# Substitutions in a minibinder against a Cu(I)-responsive regulator

The target is a bacterial Cu(I)-responsive transcriptional regulator.

Target sequence: MNIGELAKNSGVNSKMIRHYESIKLIPKAQRNSSGYRVYGDKDVHTLSFVRRARSLGFPLEEIKLLLGLWKNKKRTSSKVKELAQKHIDELQNKIDDLQSMRDSLDHLVKNCHGDDRPDCPIIESLSK

Starting binder sequence: GGPLSPAQKAEMKRRLRKVFKKKFPNASPKEVNYLVNDTMAVIEENYLTEEQFDMLLEFLRNKPMKPEDAVMEIDDEFVPALQ

Structure prediction before any mutation:
Amino acid sequence: MNIGELAKNSGVNSKMIRHYESIKLIPKAQRNSSGYRVYGDKDVHTLSFVRRARSLGFPLEEIKLLLGLWKNKKRTSSKVKELAQKHIDELQNKIDDLQSMRDSLDHLVKNCHGDDRPDCPIIESLSK
Amino acid sequence: GGPLSPAQKAEMKRRLRKVFKKKFPNASPKEVNYLVNDTMAVIEENYLTEEQFDMLLEFLRNKPMKPEDAVMEIDDEFVPALQ
């Protein structure tokens, strides 16, 4: 299949497919006699794996490790669990950070008059 | 515009090949063919008009880049600048 068909079947657009190749997340495409990129069903499965890992918020470096573990028949479930647990902890830290940001902004909003006056604690806080 | 006719594709490939050969004189014919075909895919995916294609050729003529980066430069710099 060509790159457009791979994009449709994997849910990863062609620009991202070329990008993943350029950063060596996926191998270089095979070429036909006309010099066009050629892909198979294994490429659909690989890109679908990448898309699902991205949707869980894994950074590209961790997706590269997960791809290696997925393709390694000697992998242990403990190594996969370790990577997933590390990512859960990182997501929890982001949740805590976002909650702190929300609470700070909520406090600033509650102290703002919300009318036509130019004075604003939100702007004052951001302008420091 | 709609789908490119075979004649339109052939003419665009010819013009791209000329630009890439001049820009990358040490590139092999095989490497130039890969660049042309990958660039045609970007053109078709983004429905570039004839005018936008002329702008793409000028972008390629004027911006320093390596052959291996050319399609990335189109994807990451040229195409977003159209939108």
């Amino acid at each position: 299949m060509n790159i457009g068909e791979l994009a449709k079947n994997s849910g990863v657009n062609s620009k991202m497919i070329r990008h993943y190749e350029s950063i060596k997340l996926i191998p270089k495409a095979q070429r036909n006699s006309s010099g066009y990129r050629v892909y198979g069903d294994k490429d659909v499965h690989t890109l679908s794996f990448v898309r699902r890992a991205r949707s869980l918020g894994f950074p590209l470096e961790e997706i590269k490790l997960l791809l290696g573990l997925w393709k390694n028949k000697k992998r242990t479930s403990s190594k996969v669990k370790e990577l997933a647990q590390k990512h859960i902890d990182e997501l929890q830290n982001k949740i805590d950070d976002l909650q702190s940001m929300r609470d700070s902004l909520d406090h600033l909003v509650k102290n703002c008059h919300g009318d036509d006056r130019p004075d604003c604690p939100i702007i004052e806080s951001l302008s420091k | 515009g709609g789908p490119l006719s075979p004649a339109q594709k052939a003419e665009m490939k010819r013009r791209l090949r000329k630009v890439f050969k001049k820009k990358f004189p040490n590139a092999s014919p095989k490497e130039v063919n890969y660049l042309v075909n990958d660039t045609m895919a970007v053109i078709e995916e983004n429905y570039l008009t004839e005018e936008q294609f002329d702008m793409l050729l000028e972008f390629l003529r004027n911006k320093p880049m390596k052959p291996e980066d050319a399609v990335m430069e189109i994807d990451d710099e040229f195409v977003p600048a159209l939108q």

Every structure and binding outcome here comes from computation rather than measurement.

## Trial 1: M72V

If I introduce M72V into the starting binder, the first parent sequence, does predicted binding go down?

Yes, it drops sharply. M72, in binder helix 4, has no steady contact with the target, yet the valine variant cannot be placed on the target reliably. The contacts do not explain this loss.

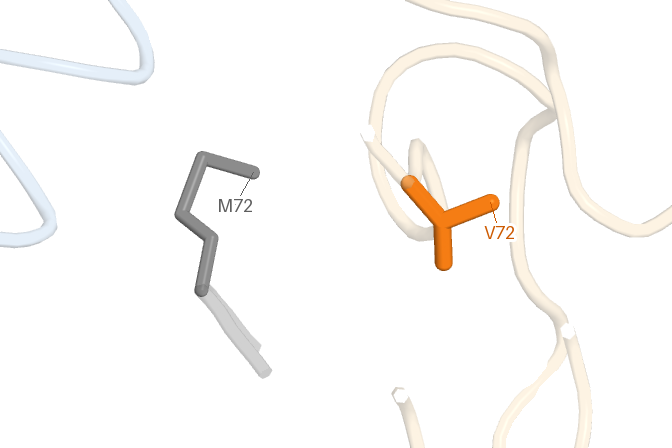
M72V laid onto the parent's pose, with the old side chain gray and the new one orange; target residues, blue in close-ups, are too distant to be drawn. Each close-up shows one of several predicted models, with close polar atoms joined by dashes; the text goes by what most predictions agree on, which may be fewer bonds.

## Trial 2: N37H and D75T

In the computational model, do N37H and D75T tighten or loosen the complex?

They loosen it greatly. In the parent sequence, N37 on helix 2 hydrogen-bonds to the backbone of target S34 and rests against target Y36. Binder D75, on helix 4, forms a salt bridge with target R18 and meets target K15 through packing and a backbone hydrogen bond. The variant has no dependable bound arrangement, and either substitution could be responsible.

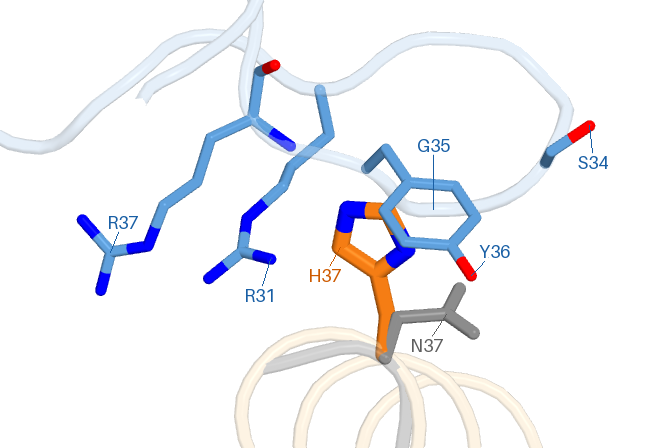
N37H overlaid on the parent's pose, with target R31, S34, G35, Y36 and R37.

## Trial 3: E45D

Before I put E45D on the order sheet, is it expected to hurt binding?

Yes, predicted binding suffers badly. E45, on binder helix 2, lies against target S14, hydrogen-bonds to it and forms a salt bridge with target R18. Aspartate keeps the charge but is one methylene shorter, and no convincing complex emerges. This suggests that reach matters here.

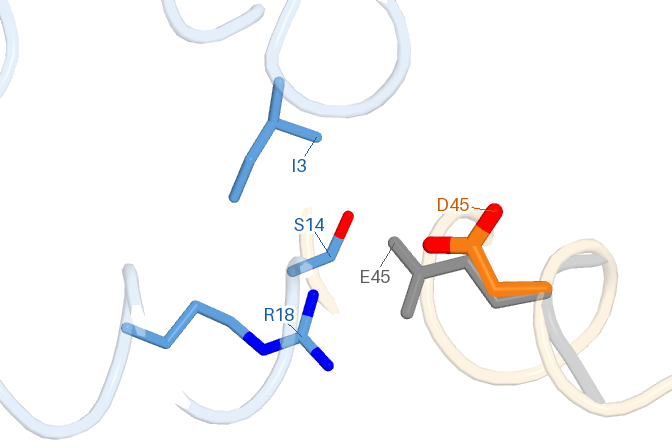
E45D in the parent's pose, beside target I3, S14 and R18.

## Trial 4: I74K and D75V

Do I74K and D75V leave predicted binding better or worse than that of the parent sequence?

Much worse. Both sit on binder helix 4, where I74 has no lasting target contact and D75 pairs with target R18. Removing an acid and adding a lysine plausibly suits the positive patch at target K15 and R18 poorly, though the variant's placement is too uncertain to show it.

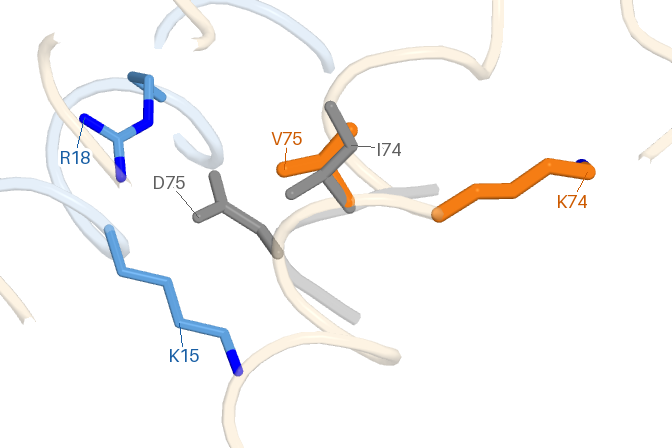
I74K and D75V laid onto the parent's pose, with target K15 and R18.

## Trial 5: K13W and N37Y

True or false: the variant with K13W and N37Y is predicted to bind less tightly than the parent sequence?

False; predicted binding is roughly equal. K13, on binder helix 1, hydrogen-bonds to target Y36, whereas tryptophan finds no steady partner. Binder Y37 keeps the hydrogen bond to the target S34 backbone and lies across target S34, G35 and Y36, while binder N33 loses its own bond to that backbone. Broader packing may offset the lost bonds. Neither substitution is kept.

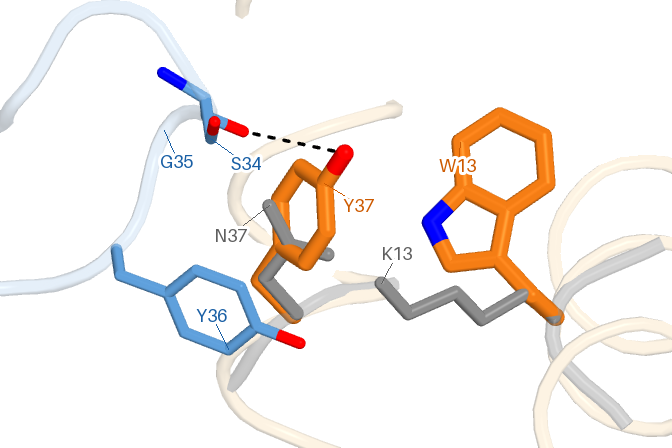
N37Y and K13W with target S34, G35 and Y36.

## Trial 6: N37V and D75V

How do N37V and D75V affect this binder compared with the parent sequence?

The variant is predicted to underperform it by a wide margin. Valine's side chain can supply neither the hydrogen bond from binder N37 to target S34 nor the salt bridge from binder D75 to target R18, and no clear binding mode remains. The effects cannot be separated, although every pair so far that replaces D75 fares poorly.

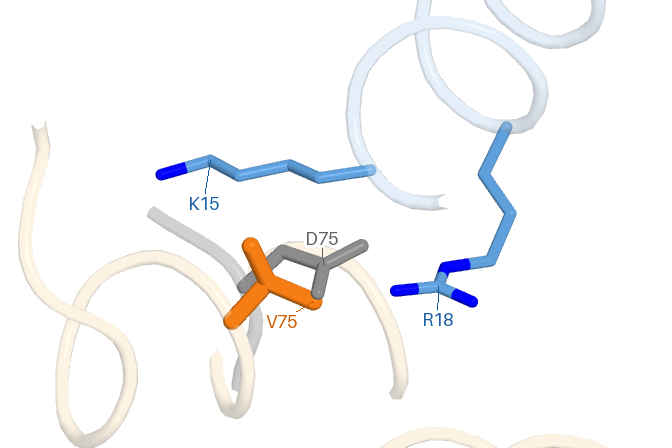
D75V superimposed on the parent's pose, near target K15 and R18.

## Trial 7: E45W

So if I introduce E45W, does computed binding go down?

Yes, it falls steeply. Tryptophan puts a bulky, uncharged ring where the binder's glutamate engages target S14 and R18, and the model no longer settles on a complex. Lost charge pairing and crowding are both plausible causes. Together with E45D, this points to a site that is particular about shape.

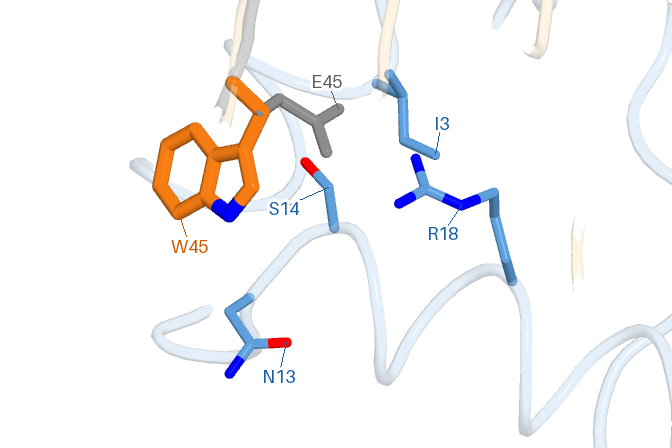
E45W in the parent's pose, among target I3, N13, S14 and R18.

## Trial 8: D75N

Does D75N tighten or loosen the modelled complex?

It loosens it severely. Asparagine is close to aspartate in size and could offer the same backbone hydrogen bond to target K15, but it has no charge to pair with target R18. The variant cannot be positioned with confidence. Because this substitution comes alone, it is the clearest sign that binder position 75 needs its negative charge.

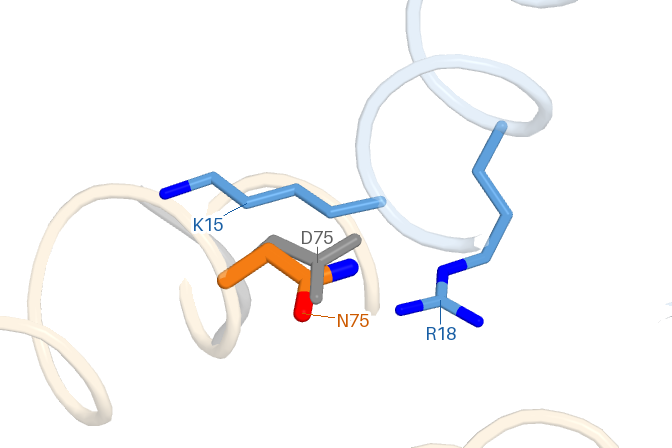
D75N overlaid on the parent's pose, with target K15 and R18.

## Trial 9: D76F

Before I order D76F, does the prediction say it hurts binding?

No, it is actually predicted to help. D76, on binder helix 4, forms a salt bridge with target K15. Phenylalanine gives that up and sits against both K15 and H19 of the target. An aromatic ring can cover a lysine's hydrocarbon stem and a histidine's ring, which may be worth more than the ion pair. D76F joins the parent sequence.

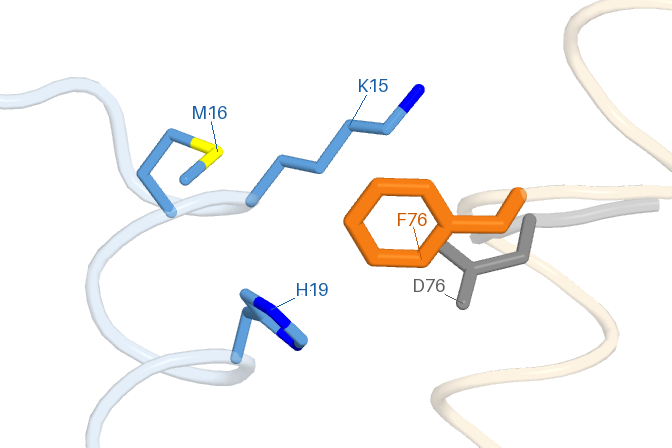
D76F with target K15, M16 and H19.

## Trial 10: A41D and P80D

With A41D and P80D, is computed binding better or worse than for the new parent sequence?

Better. On binder helix 2, A41 only grazes target R18, while D41 rests against target Y36. On helix 4, P80 just brushes target K15, while D80 forms a salt bridge with it. That lysine thus regains an acidic partner, a plausible source of the gain, though neither substitution is tested alone. Both are carried forward with D76F.

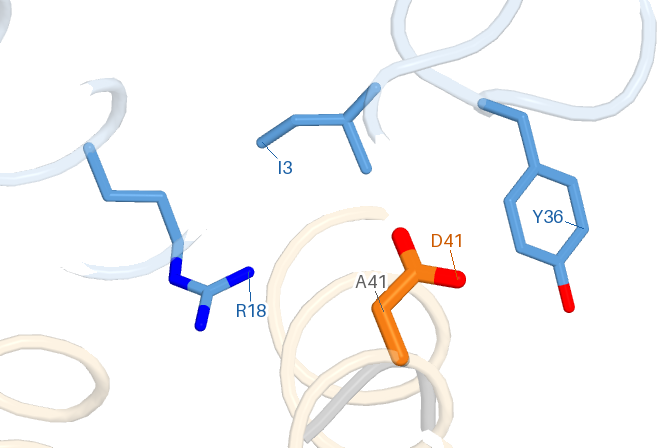
A41D with target I3, R18 and Y36.

## Trial 11: V42E and F76Q

True or false: the V42E and F76Q variant is expected to bind less tightly than the parent sequence?

True, predicted binding is far weaker. V42, on binder helix 2, makes only glancing contact with target R18, whereas binder F76 covers target K15 and H19. The variant yields no trustworthy complex. Losing the aromatic ring is a likely cause, but the new glutamate could also be poorly accommodated.

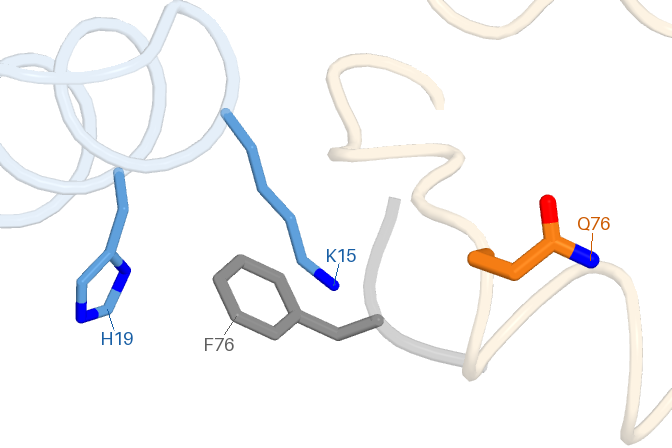
F76Q laid onto the parent's pose, beside target K15 and H19.

## Trial 12: N37K and D41V

How does a binder with N37K and D41V compare with the parent sequence?

It is predicted to fall far short. Binder N37 and D41 both lean on target Y36, and N37 also bonds to the target S34 backbone. With both replaced, the binder's position becomes uncertain. The pair makes helix 2 more positive, which may be unfavorable near the target's arginines.

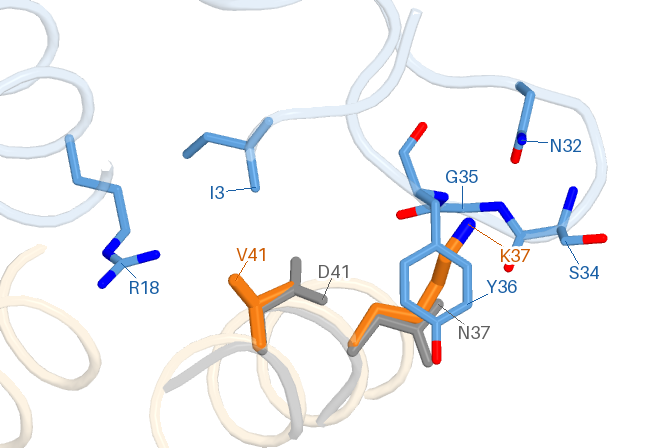
N37K and D41V in the parent's pose, with target I3, R18, N32, S34, G35 and Y36.

## Trial 13: E45A and V71L

If I introduce E45A and V71L, does modelled binding go down?

Yes, by a large amount. Binder A45 loses the hydrogen bond to target S14 and the salt bridge to target R18, keeping only faint contact with S14. On helix 4, V71 skims target R18, and leucine merely skims target R18 and R37. Given the other results at position 45, the missing glutamate is the likelier cause, although V71L may contribute.

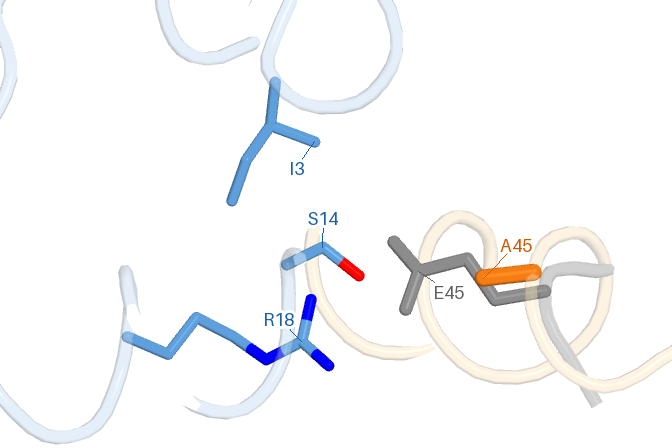
E45A with target I3, S14 and R18.

## Trial 14: D38G

In the model, does D38G tighten or loosen the complex?

It loosens it drastically. D38, on binder helix 2, forms salt bridges with target R31 and R37. Glycine has no side chain to hold either arginine and also tends to destabilize helices. Either effect could explain why no well-defined complex is predicted.

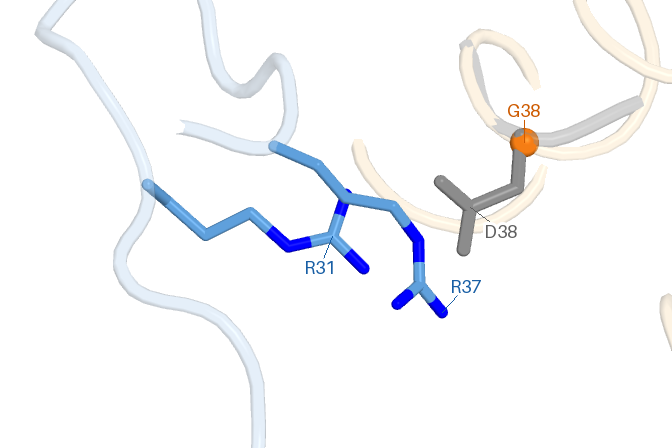
D38G superimposed on the parent's pose, with target R31 and R37.

## Trial 15: N37V and M72V

Before N37V and M72V go on the order sheet, are they expected to hurt binding?

No, predicted binding improves. Binder V37 gives up the hydrogen bond to the target S34 backbone and nestles against target G35 and Y36, a surface that may suit a small nonpolar group. Binder position 72 only brushes target S22, as either methionine or valine. Both substitutions enter the parent sequence, and neither can be given sole credit.

Both also appear in much poorer variants of the starting binder, M72V alone and N37V with D75V. The surrounding sequence seems to matter, though the contacts do not explain why V72 is now tolerated.

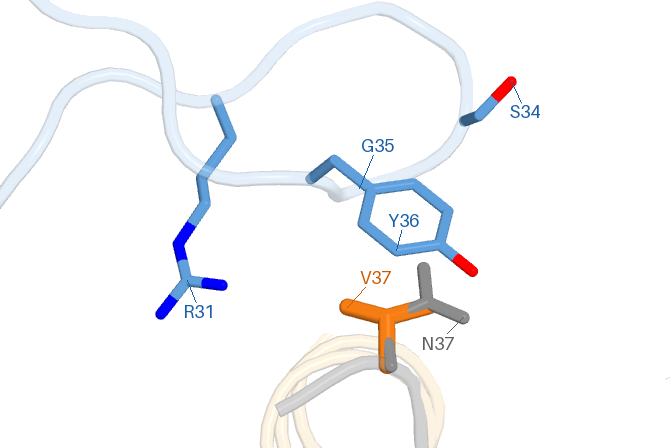
N37V with target R31, S34, G35 and Y36.

## Trial 16: D75T and D80W

Do D75T and D80W leave predicted binding better or worse than that of the parent sequence?

Far worse. Binder D75 pairs with target R18 and lies against target K15, while binder D80 pairs with K15. The substitutions strip both charges from helix 4, and no reliable bound structure remains. This fits the other losses at position 75, although the share due to D80W is unknown.

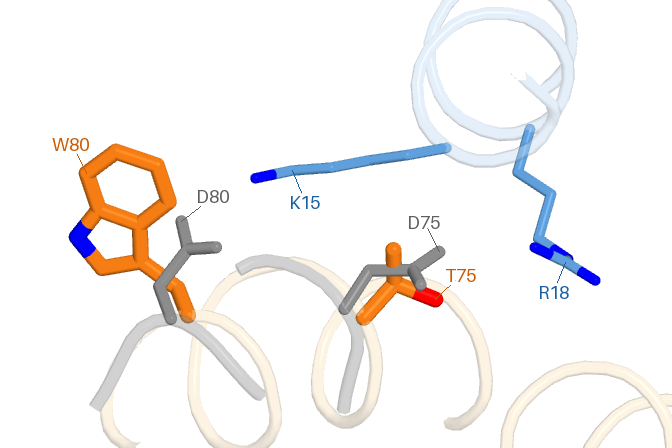
D75T and D80W overlaid on the parent's pose, with target K15 and R18.

## The resulting design

The best design carries N37V, A41D, M72V, D76F and P80D. It is predicted to bind far better than the starting binder, with a confidently modelled interface.

Final binder sequence: GGPLSPAQKAEMKRRLRKVFKKKFPNASPKEVNYLVVDTMDVIEENYLTEEQFDMLLEFLRNKPMKPEDAVVEIDFEFVDALQ

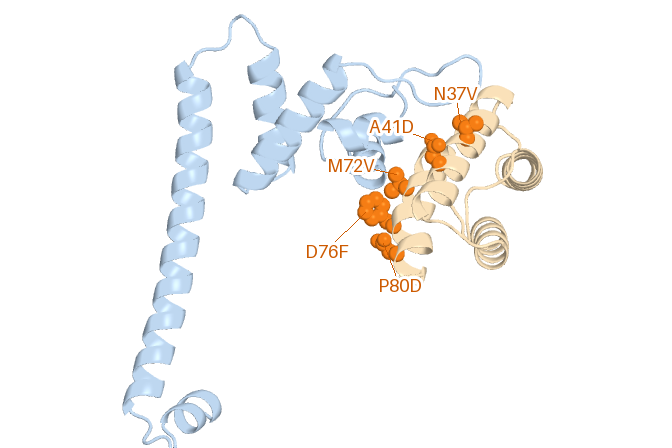
The whole final complex, with the target pale blue, the binder pale orange and side chains that differ from the start as orange spheres.

## What does this target want from a binder?

The predictions favor acidic side chains on binder helices 2 and 4, facing the target's basic residues. Binder D38 pairs with target R31 and R37, binder E45 and D75 with target R18, and binder D80 with target K15. Position 45, which also hydrogen-bonds to target S14, appears to need the length of glutamate.

They also favor packing in two places. At binder position 76, an aromatic ring against target K15 and H19 does better than an acid. Along the target loop from R31 to Y36, binder Y34, V37 and D41 supply close contact, while binder K13 and N33 hydrogen-bond to target Y36 and the S34 backbone, respectively. Binder position 37 allows some variety, since asparagine, tyrosine and valine each appear in competitive variants.

The predictions argue against shortening or replacing binder E45, neutralizing D75 or putting glycine at position 38. Added lysines at binder positions 37 and 74 also look unfavorable, though each is tested only in a pair. Even a position with little target contact, such as 72, can matter, so a substitution is best judged in the sequence that will carry it.